Designing an antibody Fv against the sulfur reduction protein DsrE

How do you hold a surface where acidic side chains sit right beside hydrophobic ones? Carboxylates need polar partners when water is stripped away, while nonpolar groups need close cover. That is the problem at this site on DsrE, from Gammaproteobacteria. All the structures and binding effects here come from prediction, not measurement.

The target: MTISNTKKDILVFAISDHAEAMRVAAGLTIFGHRVSCIFVDRHIEENAETIENAELLELCEIEPLSILDDANMQQIDQVQFRAELDKSNHILTI

The starting Fv: VH: QVQLQQWGAGLLKPSETLSLTCAVYGGSSNSPSPSWIRQPPGKGLEWIGEIQNSGKTYYNPSLKSRVTISVDTSKNQFSLKLSSVTAADTAVYYCARDLRGVFRKTLVNWGQGTLVTVSS VL: DVVMTQSPLSLPVTPGEPASISCRSSQSLVGGSRRNYLDWYLQKPGQSPQLLIYLASNRASGVPDRFSGSGSGTDFTLKISRVEAEDVGVYYCMQTKNKLLTFGQGTKVEIK

Here is the predicted structure of the unmutated complex.
């Protein structure tokens, strides 16, 4: 895998493994990319791993987004979802 | 380190429009949008509202008809406007970083405050 | 609206002694995952508020361990195990469960 020296706009869809999706999103931000993280399928299970990785998102200043109505995260509608897709160079599904 | 700086006119007459600006410095490419809070002299804190990254706004119902919060994304600057001010709007106005994490929501970093006095 | 009520409103303290501040909400602050959406702030004289405690019991970065938060549902407590001179100021609780953020009236802690 060749590491790009060009900043990318990357969208991470958190579907099946929320903790891993968060860790990857934080890691891509550390490598210099602009990263969005959208949770799409269910509410996030609270455990030691998801708590730790949620803290990584906060340190990277990634505001988490959700399709679902969640008390903490910004819920996005179809228009906003389309806008996130349109500005992204790459999409990762995790 | 994220820092918030705020500025705007501190003395208004009744019926004028309050206008304050907050700039967010430092942080990553995803720096959170601020909330606005005010504190009348010698009194407690009152949340005014916020603007989310989507552009959607949420306002305190007691102020909703007079409040506009907006963003200039090219400058990373956030504005508060409060129309038709009266003496009751005299307060120190703060912007504060509204951390929206997966498992928490809190006001983590506050600007230095701007005293706005509405003369009678 | 969620009404937040603090007591006492004025708390004179002697340095080295413990202090305790109560915060009560008109509605339960327990959200999903049984989290209590209650924060504590200190506003030192002439300064902006600063975060002390989030989610009822977690200390913010850099906050000394003499500060602790507890409580659940509608009743919450901030404790200072040994008050120091630098702890003077006004303490506020704030609920974050509802989008309309609301604060308690404040508790003024001062050296007697």
């Amino acid at each position: 895998m060749t590491i790009s020296n060009t900043k990318k706009d990357i969208l991470v869809f958190a579907i099946s493994d929320h903790a891993e999706a968060m860790r990857v999103a934080a890691g891509l931000t550390i490598f210099g990319h602009r990263v969005s993280c959208i949770f799409v399928d269910r509410h996030i299970e609270e455990n030691a791993e998801t708590i730790e990785n949620a803290e990584l998102l906060e340190l990277c200043e990634i505001e988490p987004l959700s399709i679902l109505d969640d008390a903490n995260m910004q819920q996005i509608d179809q228009v906003q979802f389309r806008a996130e897709l349109d500005k992204s160079n790459h999409i990762l599904t995790i | 380190q994220v820092q918030l700086q705020q500025w705007g006119a501190g003395l208004l007459k009744p019926s004028e429009t309050l206008s304050l600006t907050c700039a967010v410095y430092g942080g990553s490419s995803n720096s959170p949008s601020p909330s606005w809070i005010r504190q009348p002299p010698g009194k407690g804190l009152e949340w005014i509202g916020e603007i989310q990254n989507s552009g959607k706004t949420y306002y305190n119902p007691s102020l909703k008809s007079r409040v506009t919060i907006s963003v200039d994304t090219s400058k990373n600057q956030f504005s508060l406007k409060l129309s038709s001010v009266t003496a009751a709007d005299t307060a120190v106005y703060y912007c504060a970083r509204d951390l929206r994490g997966v498992f928490r929501k809190t006001l983590v970093n506050w600007g230095q405050g701007t005293l706005v006095t509405v003369s009678s | 609206d969620v009404v937040m009520t603090q007591s006492p409103l004025s708390l004179p303290v002697t340095p080295g002694e413990p202090a305790s501040i109560s915060c009560r909400s008109s509605q339960s602050l327990v959200g999903g995952s049984r989290r209590n959406y209650l924060d504590w702030y200190l506003q030192k004289p002439g300064q902006s508020p600063q975060l002390l405690i989030y989610l009822a019991s977690n200390r913010a970065s850099g906050v000394p361990d003499r500060f602790s938060g507890s409580g659940s549902g509608t009743d919450f407590t901030l404790k200072i195990s040994r008050v120091e001179a630098e702890d003077v100021g006004v303490y506020y609780c704030m609920q974050t469960k509802n989008k309309l953020l609301t604060f308690g009236q404040g508790t003024k802690v001062e050296i007697k």

Numbering is sequential along each chain. Binder residues are labelled heavy or light, and the others belong to the target. Each round is built on, and compared with, the best design so far, our working design.

Round 1. We begin with light R35N + Y37F. The arginine forms a salt bridge with E46, and the tyrosine packs against N72 and hydrogen-bonds to it. This variant is predicted to be far less able to bind. No reliable pose emerges. Removing two polar anchors together may be too much, though we cannot apportion the blame.

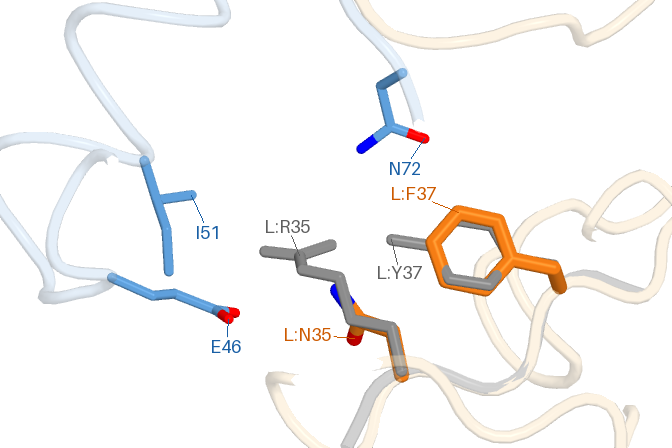
Light R35N + Y37F on the earlier design's pose, near E46, I51 and N72, with old side chains gray, new ones orange and target residues blue. Dashes in these pictures mark polar contacts in a single prediction; the text goes by what most predictions agree on, which may be fewer bonds.

Round 2. Take heavy L99F + R100H, where the leucine rests on E58 and the arginine on E63. The binder should, by prediction, bind more avidly than the working design, so both are carried forward. The phenylalanine spreads across E58, E61, I62 and E63. The histidine hydrogen-bonds to Q74 and, through its backbone, to E63. Broader packing and new polar contacts probably share the credit.

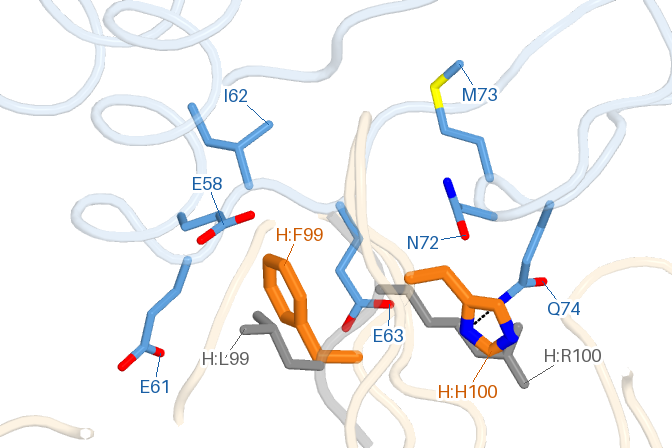
Heavy L99F + R100H with E58, E61, I62, E63, N72 and Q74.

Round 3. Heavy S31N replaces a serine that has no steady contact in the working design. The modelled interaction is reinforced, and we keep the substitution. The asparagine hydrogen-bonds to the E63 backbone and packs on L65, while its own backbone bonds to Q74. The longer side chain seems to span a gap that serine leaves open.

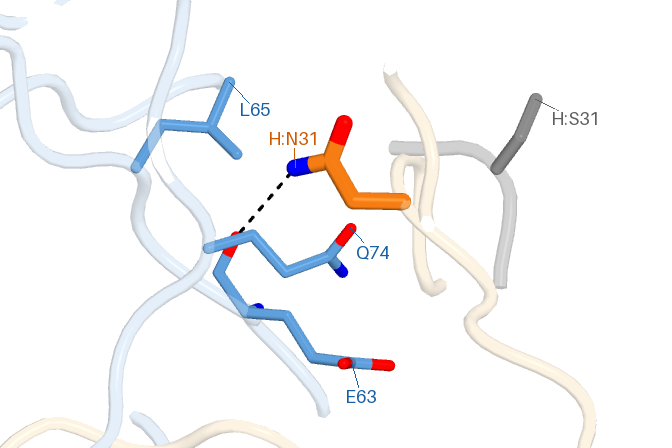
Heavy S31N with E63, L65 and Q74.

Round 4. Consider heavy S54N + F99Y + light R35Y. The serine grazes Q75 and Q80, the phenylalanine covers E58, E61 and E63, and the arginine pairs with E46. These render the binder less potent in the prediction. The asparagine only skims Q75. Heavy Y99 bonds to the E58 and I62 backbones, and light Y35 packs on E46, N47 and I51. Perhaps that cannot repay losing the salt bridge and light Y37's hold on N72.

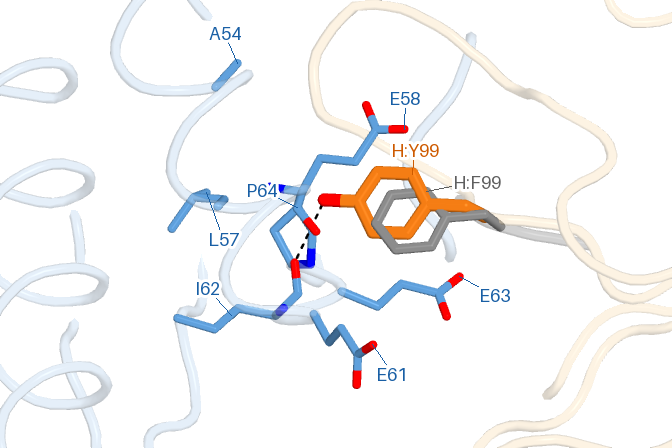
Heavy F99Y with E58, E61, I62 and E63.

Round 5. The binder is altered by heavy N53Q + F99L + H100Y. The asparagine's backbone bonds to Q74, and the phenylalanine lies on its glutamates. The histidine bonds to E63 and the N72 backbone, and packs on M73 and Q74. The predicted grip is greatly loosened. Glutamine keeps the Q74 bond, but leucine hardly reaches E58 and E63, and tyrosine retains only the packing. Weakening two neighbours in heavy CDR3 is the likely cost.

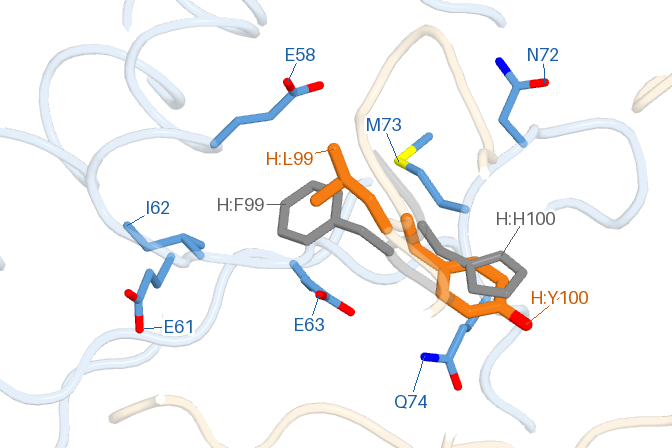
Heavy F99L + H100Y with E58, E61, E63, N72, M73 and Q74.

Round 6. Now for heavy N30Q + S33Y + F103H. The asparagine bonds to R34 and the V35 backbone, the serine brushes Q74, and the phenylalanine sits against I44, E46, T50, I51 and A54. The interface is expected to become much weaker, and the model finds no convincing pose. A polar ring may suit that largely hydrophobic patch poorly, but either other substitution could contribute.

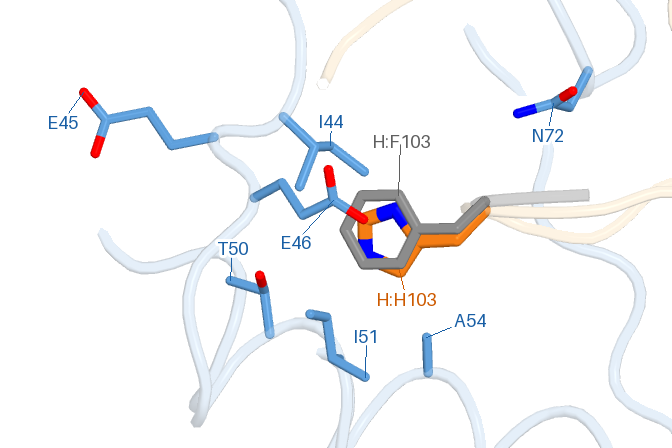
Heavy F103H with I44, E46, T50, I51 and A54.

Round 7. Heavy S33N + R97I changes that same serine beside Q74 and an arginine salt-bridged to E63. The computed result is a binder much less able to hold the target. Asparagine gains a hydrogen bond to Q74, but isoleucine makes no lasting contact. One neutral bond presumably cannot make up for taking a positive partner from this acidic loop.

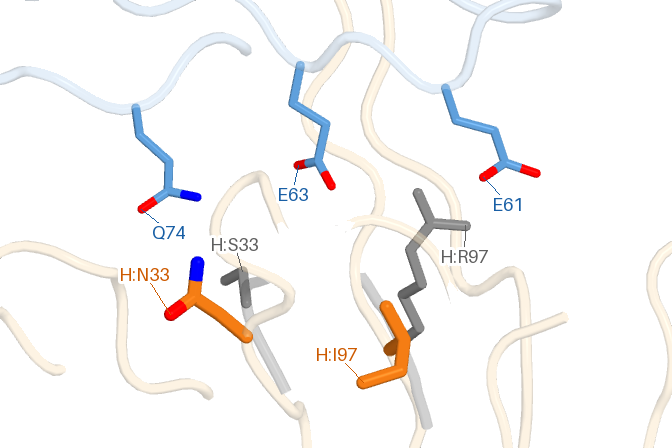
Heavy S33N + R97I with E61, E63 and Q74.

Round 8. Heavy N30Y replaces the asparagine that bonds to R34 and the V35 backbone. We expect this binder to bind less avidly than the working design. The tyrosine finds no steady partner, and light Y37 loses N72 as well. The small amide apparently fits the target's strand in a way the bulky ring cannot.

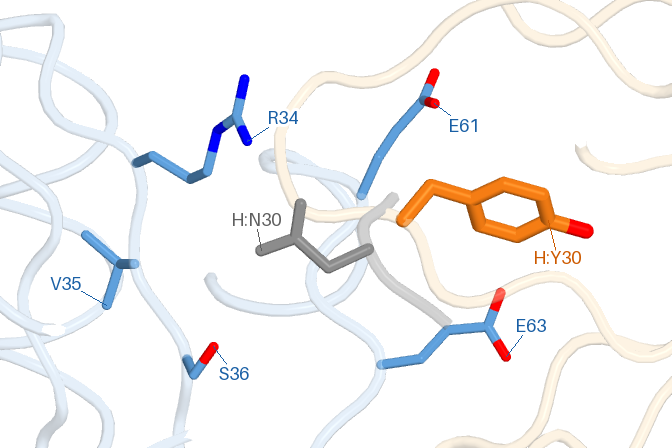
Heavy N30Y with R34, V35 and S36.

Round 9. Heavy H100Y comes alone this time, replacing the histidine that touches E63, N72, M73 and Q74. The predicted interaction is undermined. Tyrosine keeps the packing and its backbone bond to E63, but the bond to the N72 backbone disappears. That suggests histidine offers more than a flat surface: its ring nitrogen is placed to hydrogen-bond.

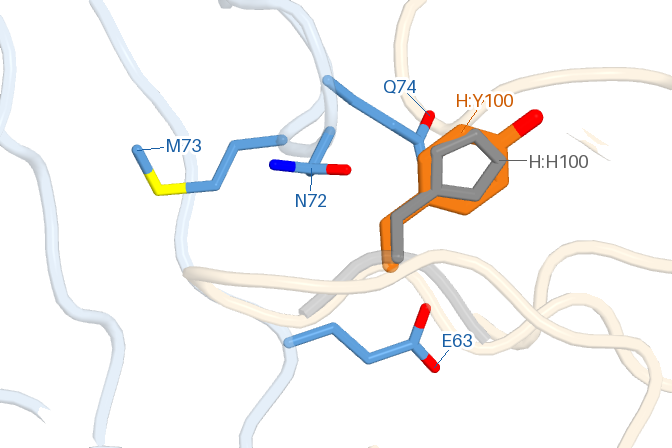
Heavy H100Y with E63, N72, M73 and Q74.

Round 10. In heavy N31R + V102L, the asparagine links E63, L65 and Q74, while the valine nestles among M22, F39, I44 and A54, its backbone bonded to N72. The pair renders the binder far less potent in the model. Arginine reaches S36 and pairs with E84, close to the like charge of K87. Leucine adds P64 and M73, but the N72 bond goes, as does light S33's hold on E46. The larger residue may push the loop out of place, so more contact need not mean better fit.

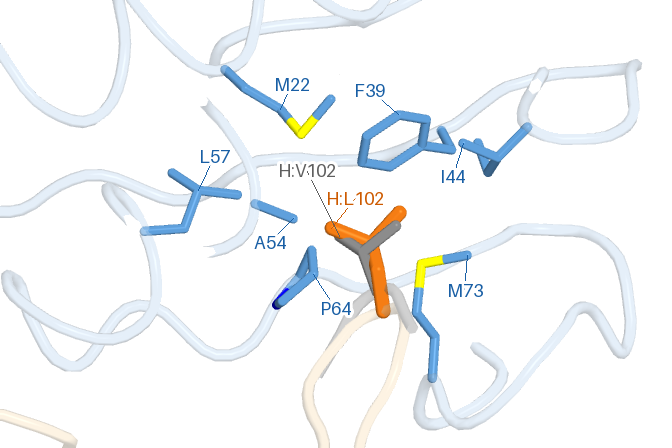
Heavy V102L with M22, F39, I44, A54, P64 and M73.

Round 11. Here we have heavy Q52N + H100Y + light R35L. The glutamine packs on Q74, the histidine bonds to the N72 backbone, and the arginine pairs with E46. The modelled grip is loosened. Asparagine still meets Q74, leucine trades the salt bridge for packing on E46 and I51, and tyrosine again misses N72. Since heavy H100Y is unfavorable alone, this says little about its companions.

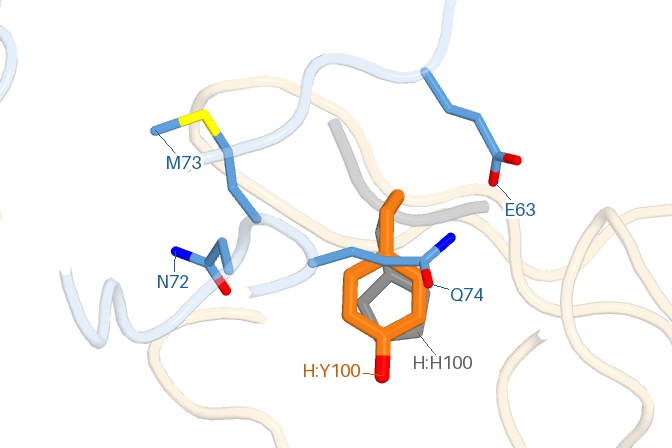
Heavy H100Y with E63, N72, M73 and Q74.

Round 12. Heavy N31T + R97K + F99A changes three residues that all touch E63, by hydrogen bond, salt bridge and packing respectively. The interface is predicted to become far weaker, with no dependable pose. Lysine preserves the charge, but all three side chains shrink, which plausibly leaves the acidic loop unsupported.

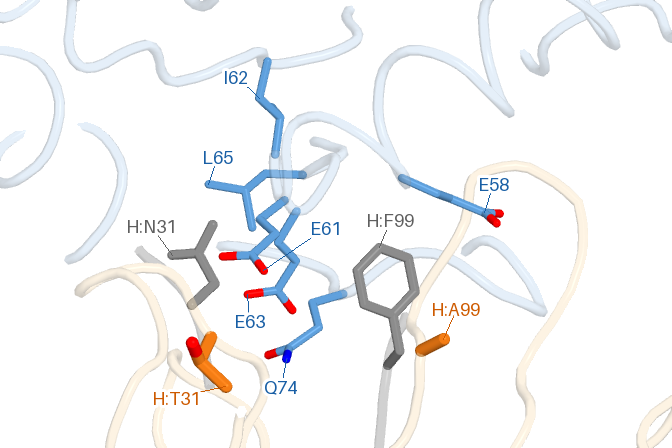
Heavy N31T + F99A with E58, E61, E63, L65 and Q74.

Round 13. With heavy N53S + F103H, we change the asparagine whose backbone bonds to Q74 and the phenylalanine against I44, I51 and A54. This variant is thought, from the modelling, to be far less able to bind. Its pose is unresolved. Serine could in principle keep a backbone bond, so suspicion falls again on the histidine, although it is not isolated.

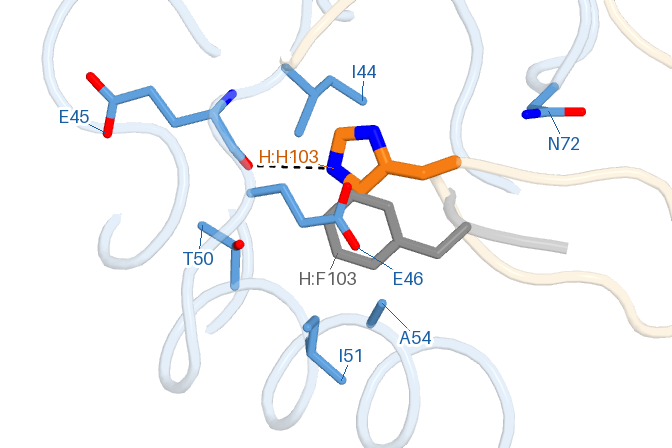
Heavy F103H with I44, E46, T50, I51 and A54.

Round 14. Heavy R97S + G101R + K105N replaces the arginine paired with E63, plus a glycine and a lysine that both just brush N72. The binder should bind much less avidly, the prediction says, and no trustworthy pose appears. Serine cannot make the salt bridge, and replacing glycine may distort the loop. Either could be responsible.

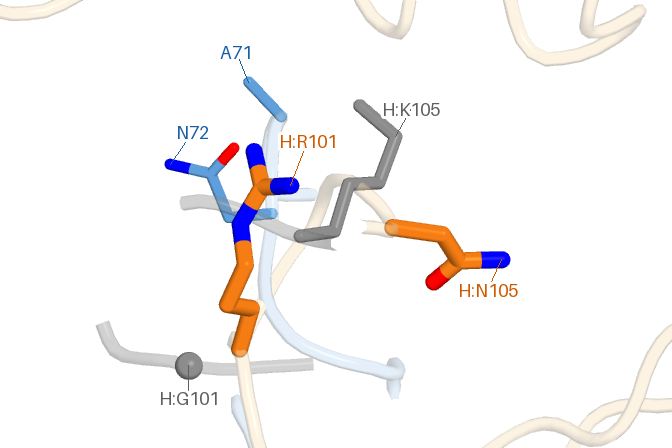
Heavy G101R + K105N on the earlier design's pose, with A71 and N72.

Round 15. In heavy R104S + light S33E, the arginine forms a salt bridge with E58, and the serine hydrogen-bonds to E46. The computed interaction is severely undermined. Both new residues make only glancing contact, and light Y37 lets go of N72. The likely reason is electrostatic: one acid loses its partner, while another is offered a like charge.

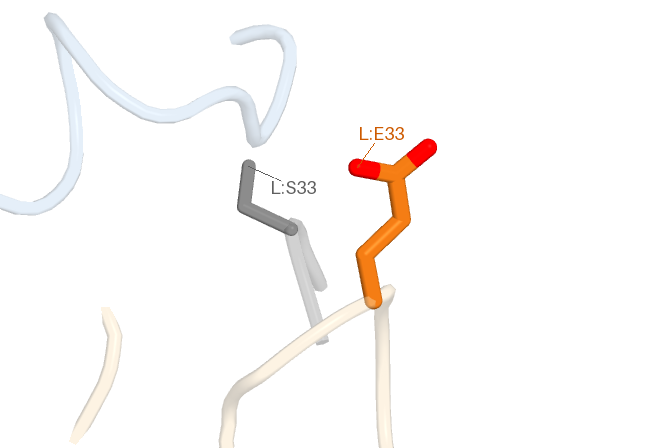
Light S33E, with the old binder laid onto the new pose and no target residue close enough to draw.

Round 16. Heavy N31R now comes alone, replacing the asparagine that links E63, L65 and Q74. It leaves predicted potency about the same, and the working design stays. Arginine keeps L65 and Q74 and gains a salt bridge with E84, perhaps offset by nearby K87 and the lost E63 bond. This points to heavy V102L, alone or in combination, as the trouble in round 10.

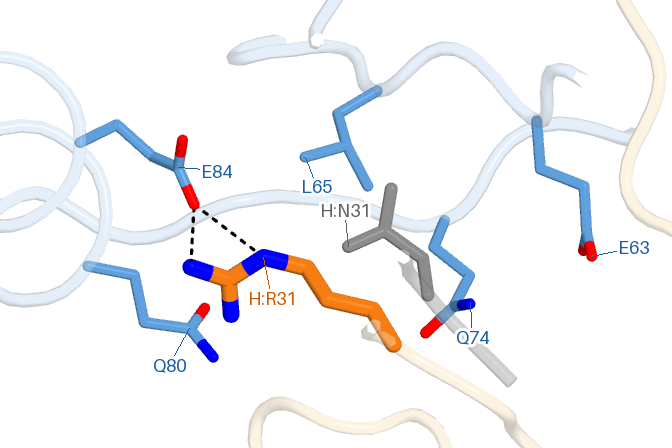
Heavy N31R with E63, L65, Q74, Q80 and E84.

Round 17. The binder is altered by heavy Q52E + light G31K + R35L. The glutamine packs on Q74, the glycine has no steady contact, and the arginine pairs with E46. The predicted grip is tightened, and all three are kept. Glutamate adds a bond to the Q75 backbone, while lysine packs on A71 and bonds to N72. Leucine packs on I51, and the backbones of light L35 and G32 bond to E46. Heavy K56 also pairs with D69. Together these gains apparently outweigh the lost salt bridge.

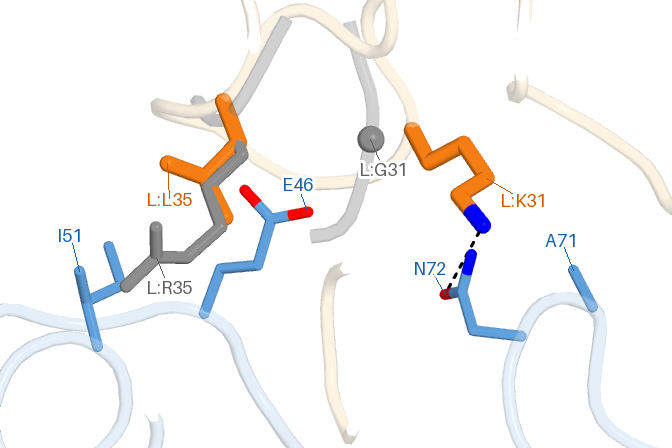
Light G31K + R35L with E46, I51, A71 and N72, the old binder laid onto the new pose.

That gives the best design overall, carrying heavy S31N + Q52E + L99F + R100H + light G31K + R35L. It is predicted to bind far better than the starting Fv, with a confidently modelled interface.

The final design: VH: QVQLQQWGAGLLKPSETLSLTCAVYGGSSNNPSPSWIRQPPGKGLEWIGEIENSGKTYYNPSLKSRVTISVDTSKNQFSLKLSSVTAADTAVYYCARDFHGVFRKTLVNWGQGTLVTVSS VL: DVVMTQSPLSLPVTPGEPASISCRSSQSLVKGSRLNYLDWYLQKPGQSPQLLIYLASNRASGVPDRFSGSGSGTDFTLKISRVEAEDVGVYYCMQTKNKLLTFGQGTKVEIK

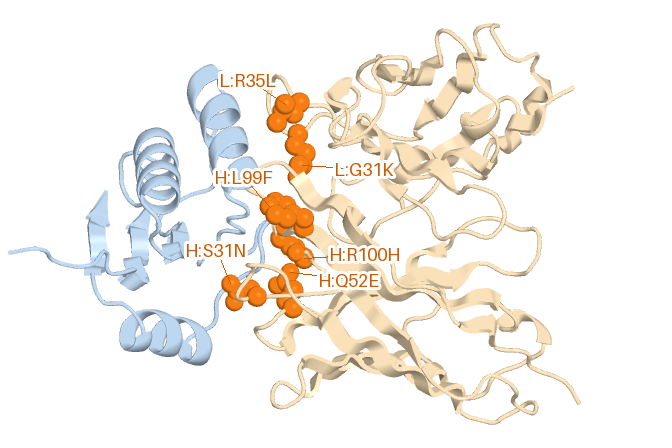
The whole final complex, with the target pale blue, the binder pale orange and side chains that differ from the start as orange spheres.

So what does this target want? The predictions favor a hydrophobic centre: compact heavy V102 against M22, F39, I44 and A54, and aromatic heavy F103 against I44, I51 and A54. Beside it, they favor arginines at heavy 97 and 104 for E61, E63 and E58, with heavy F99 lying across those glutamates. The stretch from D69 to Q75 suits hydrogen-bonding partners, including heavy H100, E52 and K56 and light K31. Heavy 30 prefers asparagine to tyrosine, and heavy 31 takes asparagine or arginine. E46 can be served by backbone bonds from light CDR1, without a salt bridge.

The predictions argue against tyrosine at heavy 100. Less certainly, since these changes come in groups, they discourage removing either heavy arginine, shrinking heavy F99, enlarging heavy V102, making heavy F103 polar, or placing an acid beside E46.